# A minibinder at the strand edge of a host attachment protein

The target, a host attachment protein from Xanthomonadales: MTRSWILAANGTRARLFAEDGSDLPVEVACFTNPDGHAPGRGMHADRLPRSQESANSARHAIEPHMNDRDKSQQAFARLLCDALDAGLQARHFDELVLLAPPRFLGLLHARLGKALKRQLSCEIGHDLTALGPGQLGERLAARRRMSSAPAHRNP

The 66-residue starting binder: MTERYEITKLDGSKIRAELRPDGELLVYTSRGDVVPRRLRDAEDPFDELLRLARSVEPDAVRIAPL

Co-folded model of the target and the binder:
């Protein structure tokens, strides 16, 4: 019987589920980024950095500063990894699953220690924070089938 | 039934909250105060409970059932 922890996260919130063998995932914690600076919240997240800074020193003040959003999400990724470390140390799971959009998944990977990386069995590069436990379980089952299929060998 | 929750703050400290059957969330602050918040209609997601808890303790970052 494999005990899995499944973290579904983005830059502003995260949901943690526990899965025991054949049981459906059960949500066991919820997190929020205390800064709340989601990339989409400003809607100017893909702002054009070169156009403003050369003409004058005044930035387009959609404040906070342009770098604060990245720092906020890095801190959130660290907070989540600290929680995963604590759970691993307490022996709550044997396998780790990460579900996050690609950029935030990269931030998580930058903070994952070797022990957590050894337990990482599956990841999906999409924001799945809105899925219910049943949908989450189905999505993971499909992902796990693809990674174990021998047809991926190139004949 | 009263549901009990553990709330973790950014500094790692923990506080408690209780959701009463009538929809009142009682947040037990680190100073020992009890601050009520009103949960309205079908507010099941942990997300909404955490939002209410943050209106009392702004540095609350995690909620989990006890």
């Amino acid at each position: 019987m494999t005990r899995s922890w499944i973290l579904a996260a983005n830059g502003t919130r995260a949901r943690l589920f526990a899965e025991d063998g054949s049981d459906l995932p059960v949500e066991v914690a919820c997190f929020t980024n205390p800064d709340g600076h989601a990339p989409g919240r400003g809607m100017h997240a893909d702002r054009l950095p070169r156009s403003q800074e050369s003409a004058n020193s005044a930035r387009h003040a959609i404040e906070p500063h342009m770098n604060d959003r990245d720092k906020s999400q890095q801190a959130f990724a660290r907070l989540l990894c600290d929680a995963l470390d604590a759970g691993l140390q307490a022996r709550h799971f044997d396998e780790l699953v990460l579900l996050a959009p690609p950029r935030f998944l990269g931030l998580l990977h930058a903070r994952l220690g070797k022990a957590l990386k050894r337990q990482l069995s599956c990841e999906i590069g999409h924001d799945l924070t809105a899925l219910g436990p049943g949908q989450l379980g189905e999505r993971l089952a499909a992902r796990r089938r693809m990674s174990s299929a021998p047809a991926h060998r190139n004949p | 039934m009263t549901e009990r929750y553990e709330i973790t703050k950014l500094d790692g400290s923990k506080i408690r909250a209780e959701l009463r059957p009538d929809g009142e969330l009682l947040v037990y602050t680190s100073r020992g105060d009890v601050v009520p918040r009103r949960l309205r209609d079908a507010e099941d997601p942990f997300d909404e409970l955490l939002r209410l808890a943050r209106s009392v303790e702004p540095d609350a970052v995690r909620i989990a059932p006890l």

The site centered on target strand E27–T32, with R13, loop residue P34 and helical L79 and A83 nearby. Binder strand 5 paired with this strand through backbone hydrogen bonds, while binder helix 1 laid its side chains against it. All structures and binding effects here were computed, and none has been tested by experiment.

## Helix 1 and the paired strand

The first mutant carried F46M in helix 1, where the phenylalanine lay across target E27 through C30. Compared with the starting design, it produced tighter predicted binding. Methionine touched target E27, A29 and C30, and its flexible chain probably fitted the strand better than a rigid ring. This became the running best.

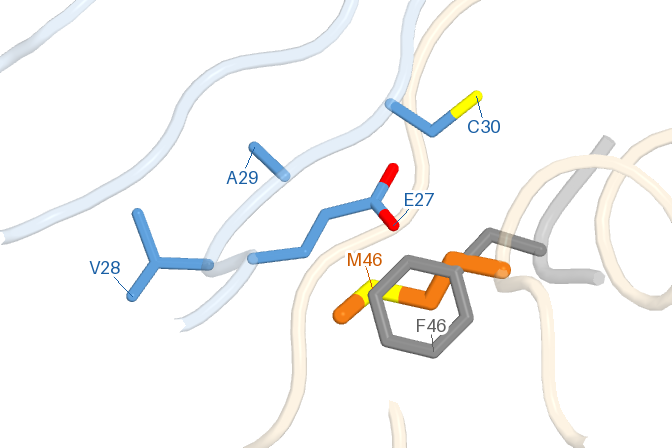
F46M beside target E27–C30, with the old side chain gray, the new one orange and the target blue. Throughout, dashed lines are the polar contacts of just the one model drawn; the text follows the consensus of the predictions, so the two can differ.

R62N replaced a strand 5 arginine that rested on target F31. According to the model, it greatly decreased binding. The binder could not be placed reliably, perhaps because asparagine is too short to cover that ring.

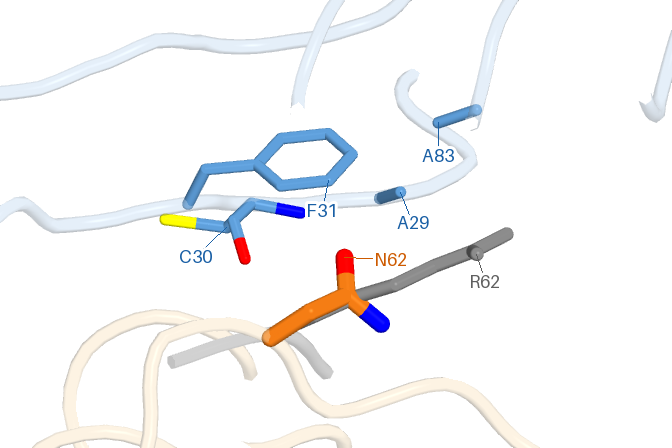
R62N near target F31 and A83.

M46I/A64L changed the methionine on target E27, A29 and C30, and a strand 5 alanine on target A29. This mutant fell far short of the running best in predicted binding. Its position was uncertain; either a branched residue in the helix or added bulk beside target A29 could have interfered.

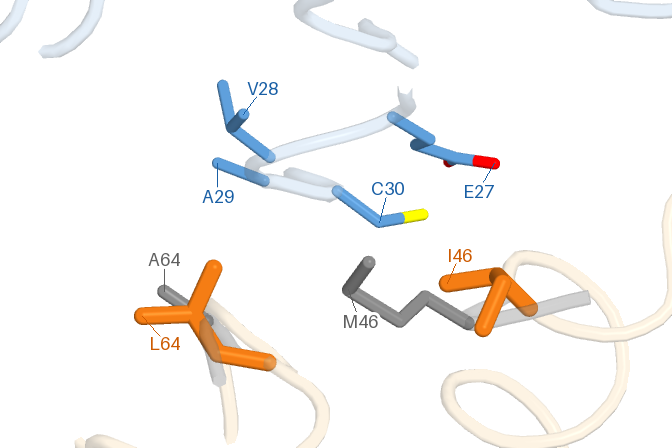
M46I/A64L beside target E27–C30.

A60S/R62H altered a loop alanine that grazed target T32 and the arginine on target F31. Much predicted affinity was lost as a result. Serine and histidine kept the same partners, so the contacts did not explain the loss.

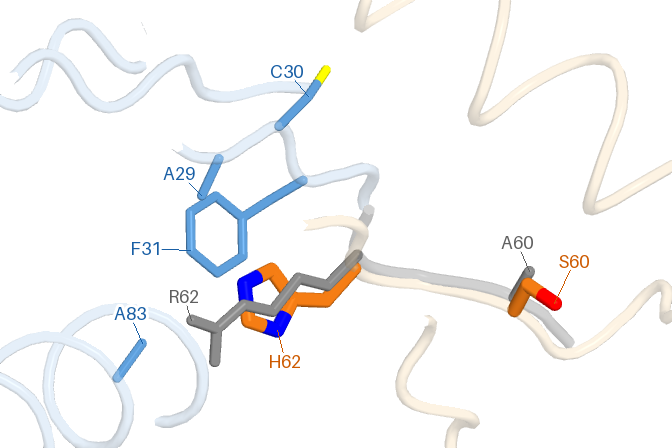
A60S/R62H with target A29–F31 and A83.

M46Q/R54L edited helix 1 at the methionine over the target strand and at an arginine lying on target T32. The mutant seemed, in the model, to bind far less strongly. No dependable complex emerged. A polar amide may have packed poorly at 46, or leucine may have lacked the reach needed at 54.

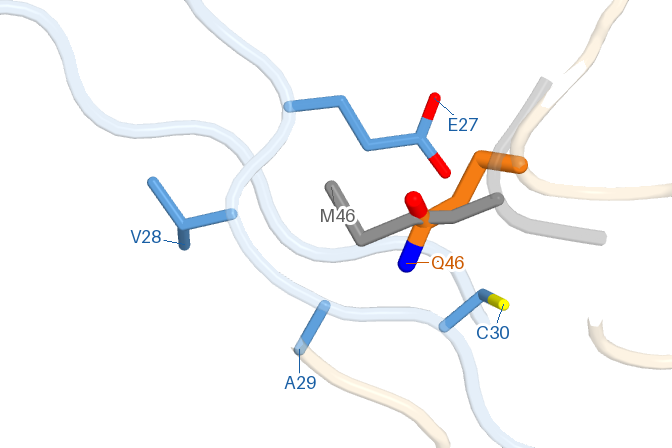
M46Q beside target E27–C30.

L10K/I63K replaced a loop leucine on target P34 and a strand 5 isoleucine whose backbone hydrogen-bonded to target C30. Its effect on predicted binding was a steep reduction. The docking was unresolved, though charging either hydrophobic position could plausibly have disturbed the packing.

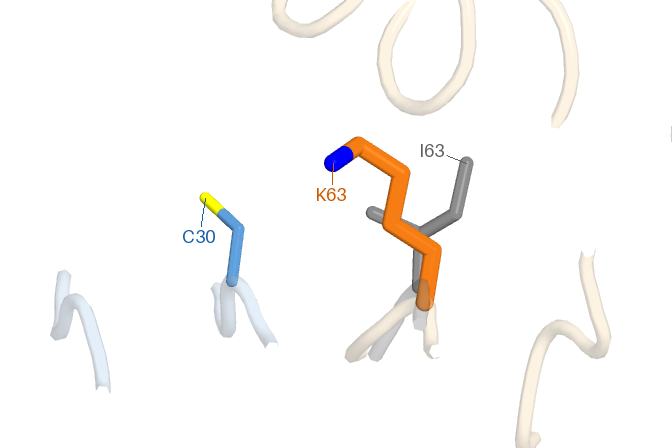
I63K near target C30, with the mutant laid onto the earlier design's pose.

M46R/I63V changed the methionine on target E27, A29 and C30, along with the isoleucine paired with target C30. It produced much looser predicted binding than the running best. With no trustworthy arrangement to inspect, this mutant alone could not separate the new charge from the smaller strand residue.

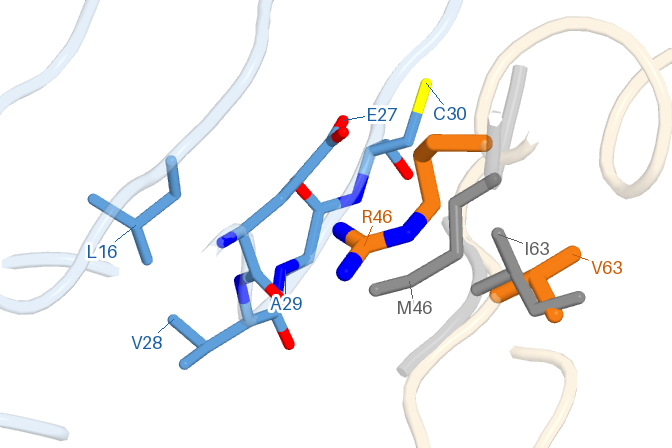
M46R/I63V near target L16 and E27–C30, laid onto the earlier design's pose.

M46R then appeared alone, replacing the same methionine over the target strand. According to the model, it sharply decreased binding. Arginine touched target E27 and C30 and hydrogen-bonded to the E27 backbone, but gave up A29. The new bond probably could not repay the lost packing and the cost of partly burying a charge.

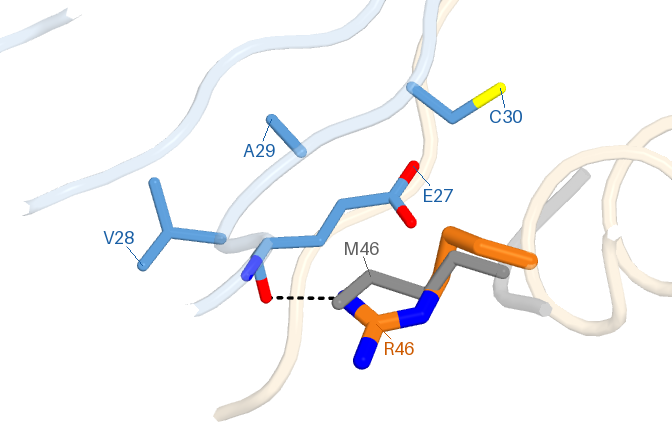
M46R beside target E27–C30.

## Side chains along strand 5

V61A trimmed a valine that paired with the backbone of target T32 and nestled against target P34 and L79. This binder greatly underperformed the running best in predicted binding. Alanine kept the hydrogen bond and the P34 contact but no longer reached L79, suggesting that hydrophobic contact with the target helix mattered in addition to strand pairing.

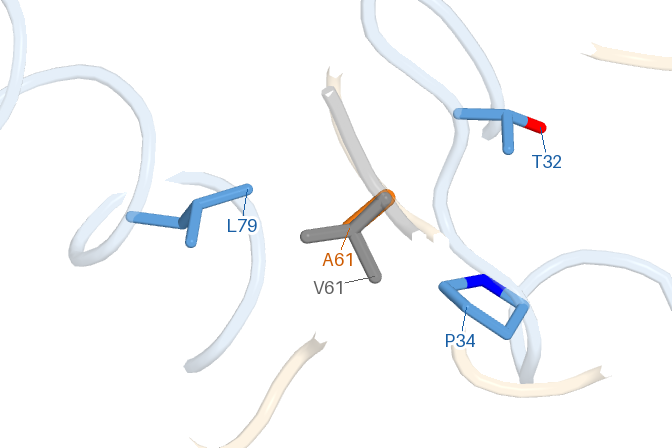
V61A among target T32, P34 and L79.

I63M exchanged the isoleucine paired with target C30. Predicted affinity was lost as a result. The backbone bond survived, but binder D47 no longer packed against target C30. Isoleucine's branched side chain favors strands and may have helped hold this region in shape.

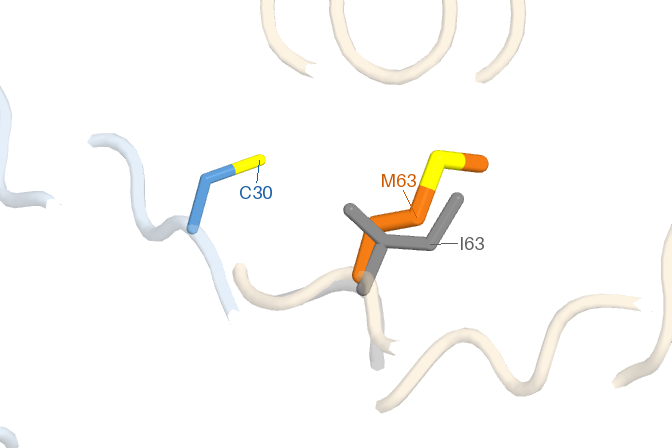
I63M beside target C30.

## Around target R13 and T32

D44M/D47E changed a loop aspartate with no lasting target contact and a helix 1 aspartate that formed a salt bridge with target R13 and touched C30. The mutant seemed to bind more strongly in the model, and both edits were carried forward in the running best. Glutamate kept those interactions and also packed along target R13, while M44 found no regular partner. The longer acid was the likelier contributor, although neither edit was tried alone.

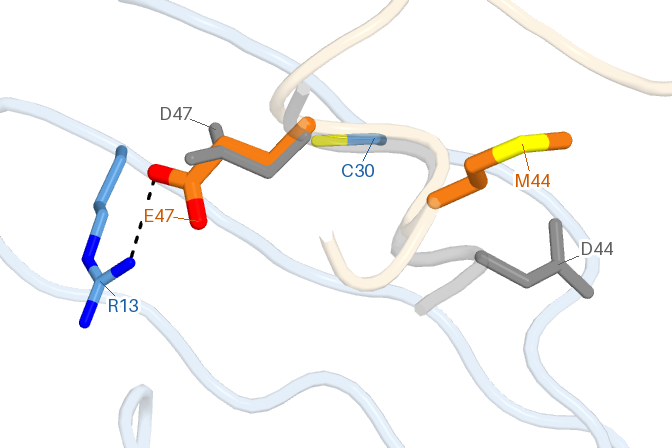
D44M/D47E with target R13 and C30.

R54E/P65A replaced the helix arginine on target T32 and a strand 5 proline on target V28. What it did to predicted binding was reduce it severely. Alanine, which has the amide hydrogen that proline lacks, gained a backbone bond to V28, but glutamate only skimmed T32. Lost packing or the charge reversal may have outweighed that bond.

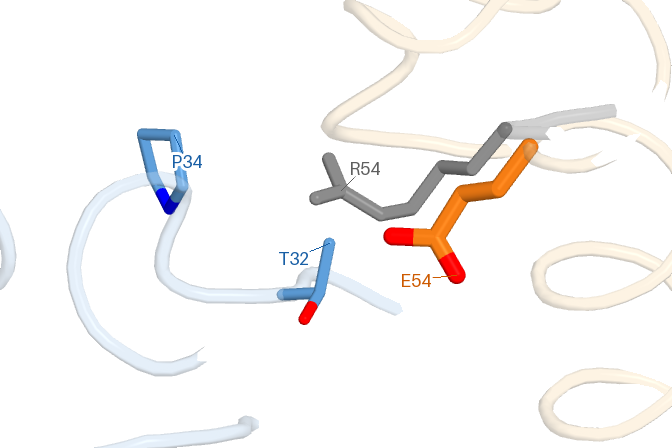
R54E near target T32 and P34.

A60E/V61K put charges at the loop alanine grazing target T32 and the strand valine against target P34 and L79. It produced far looser predicted binding than the running best. The model settled on no convincing complex. Lysine probably suited that hydrophobic patch poorly, though the glutamate may have contributed.

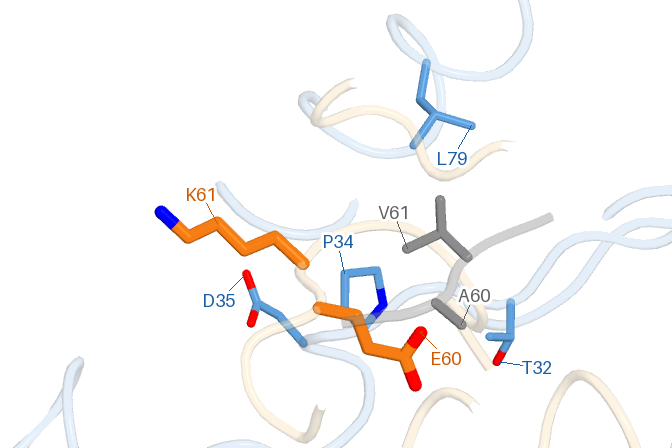
A60E/V61K near target T32, P34, D35 and L79, laid onto the earlier design's pose.

## Around target F31 and P34

E47R/R62F replaced the glutamate bridging to target R13 and the arginine on target F31. According to the model, binding decreased greatly. Phenylalanine still met F31, and R47 still touched target R13 and C30, but the salt bridge had become a pair of neighboring positive charges that likely repelled.

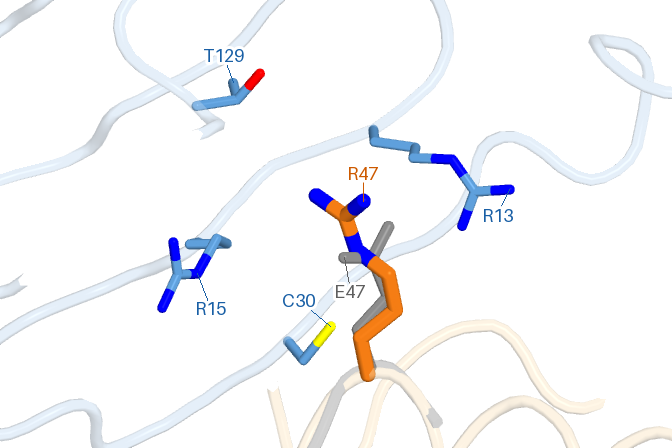
E47R near target R13, R15 and C30.

E47D/R62F changed the same partners of target R13 and F31, this time keeping an acid at 47. This binder fell far below the running best in predicted binding. Aspartate held the salt bridge without packing along R13, and phenylalanine lay on F31. Repulsion was therefore unnecessary for a large loss, which cast suspicion on the shared R62F without isolating it.

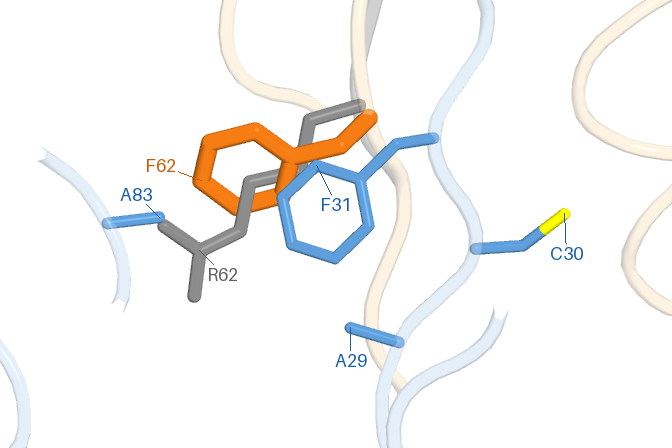
R62F near target F31 and A83.

L10M/R54Y altered the loop leucine on target P34 and the helix arginine on target T32. The result was a large loss of predicted affinity. Methionine stayed on P34, whereas tyrosine left T32 for target H37, possibly withdrawing support from the paired strands.

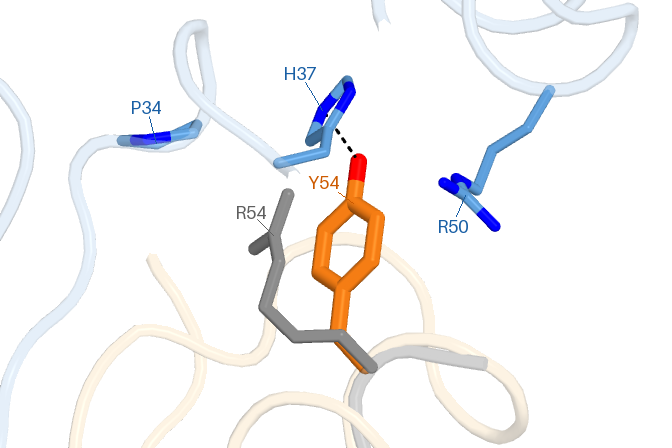
R54Y near target P34, H37 and R50, with the old binder laid onto the new pose.

L50I/A64Y changed a helix 1 leucine spanning target C30, F31 and T32, and the strand alanine on target A29. In the model, the mutant appeared to bind much less strongly. Isoleucine lost F31, and tyrosine gained no new partner for all its bulk. Either thinner packing or crowding could have been responsible.

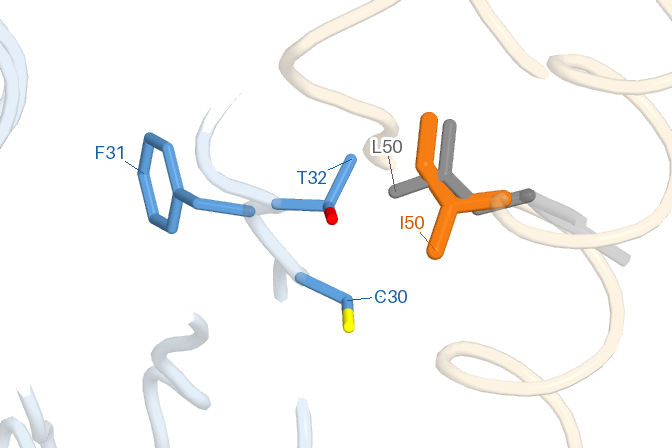
L50I beside target C30, F31 and T32.

R62Y placed an aromatic ring where the strand arginine lay on target F31. Its effect was to reduce predicted binding greatly. Tyrosine still touched F31, so the contacts left the loss unexplained; arginine's flexibility or charge may have mattered.

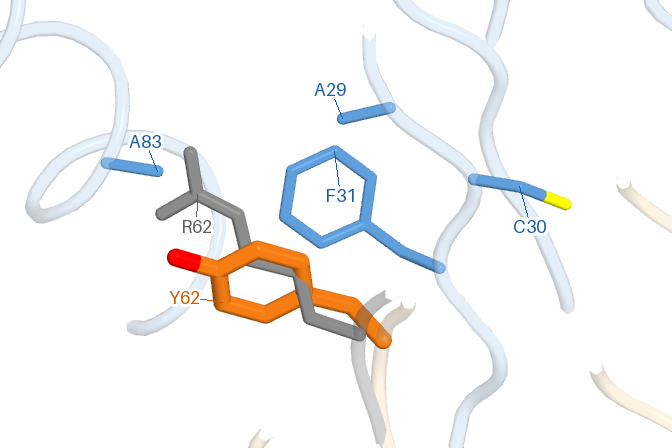
R62Y near target F31 and A83.

## The interface as a whole

The best design overall carried F46M/D44M/D47E and was predicted to bind far better than the start, with a confidently modeled interface.

Its sequence: MTERYEITKLDGSKIRAELRPDGELLVYTSRGDVVPRRLRDAEMPMEELLRLARSVEPDAVRIAPL

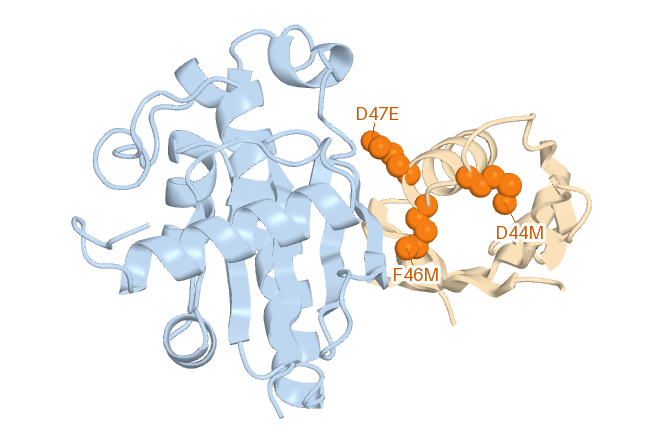
The final complex, with the target pale blue, the binder pale orange and the side chains that differ from the start as orange spheres.

The predictions favored a binder that paired its backbone with target C30 and T32 and surrounded that pairing with closely fitted side chains. On the binder strand, this meant valine at 61 reaching target L79, arginine at 62 over target F31, and isoleucine at 63. On the helix, it meant flexible, nonpolar methionine at 46 and, probably, glutamate at 47 against target R13. Binder L10, L50, R54, A60, A64 and P65 also seemed worth keeping, though they were only edited in combinations.

The predictions argued against positive charge at binder 46 and probably 47, against shrinking 61, and against asparagine or a ring at 62. They also cautioned against trusting backbone hydrogen bonds alone, since mutants that kept or gained them still lost predicted affinity when the surrounding packing changed.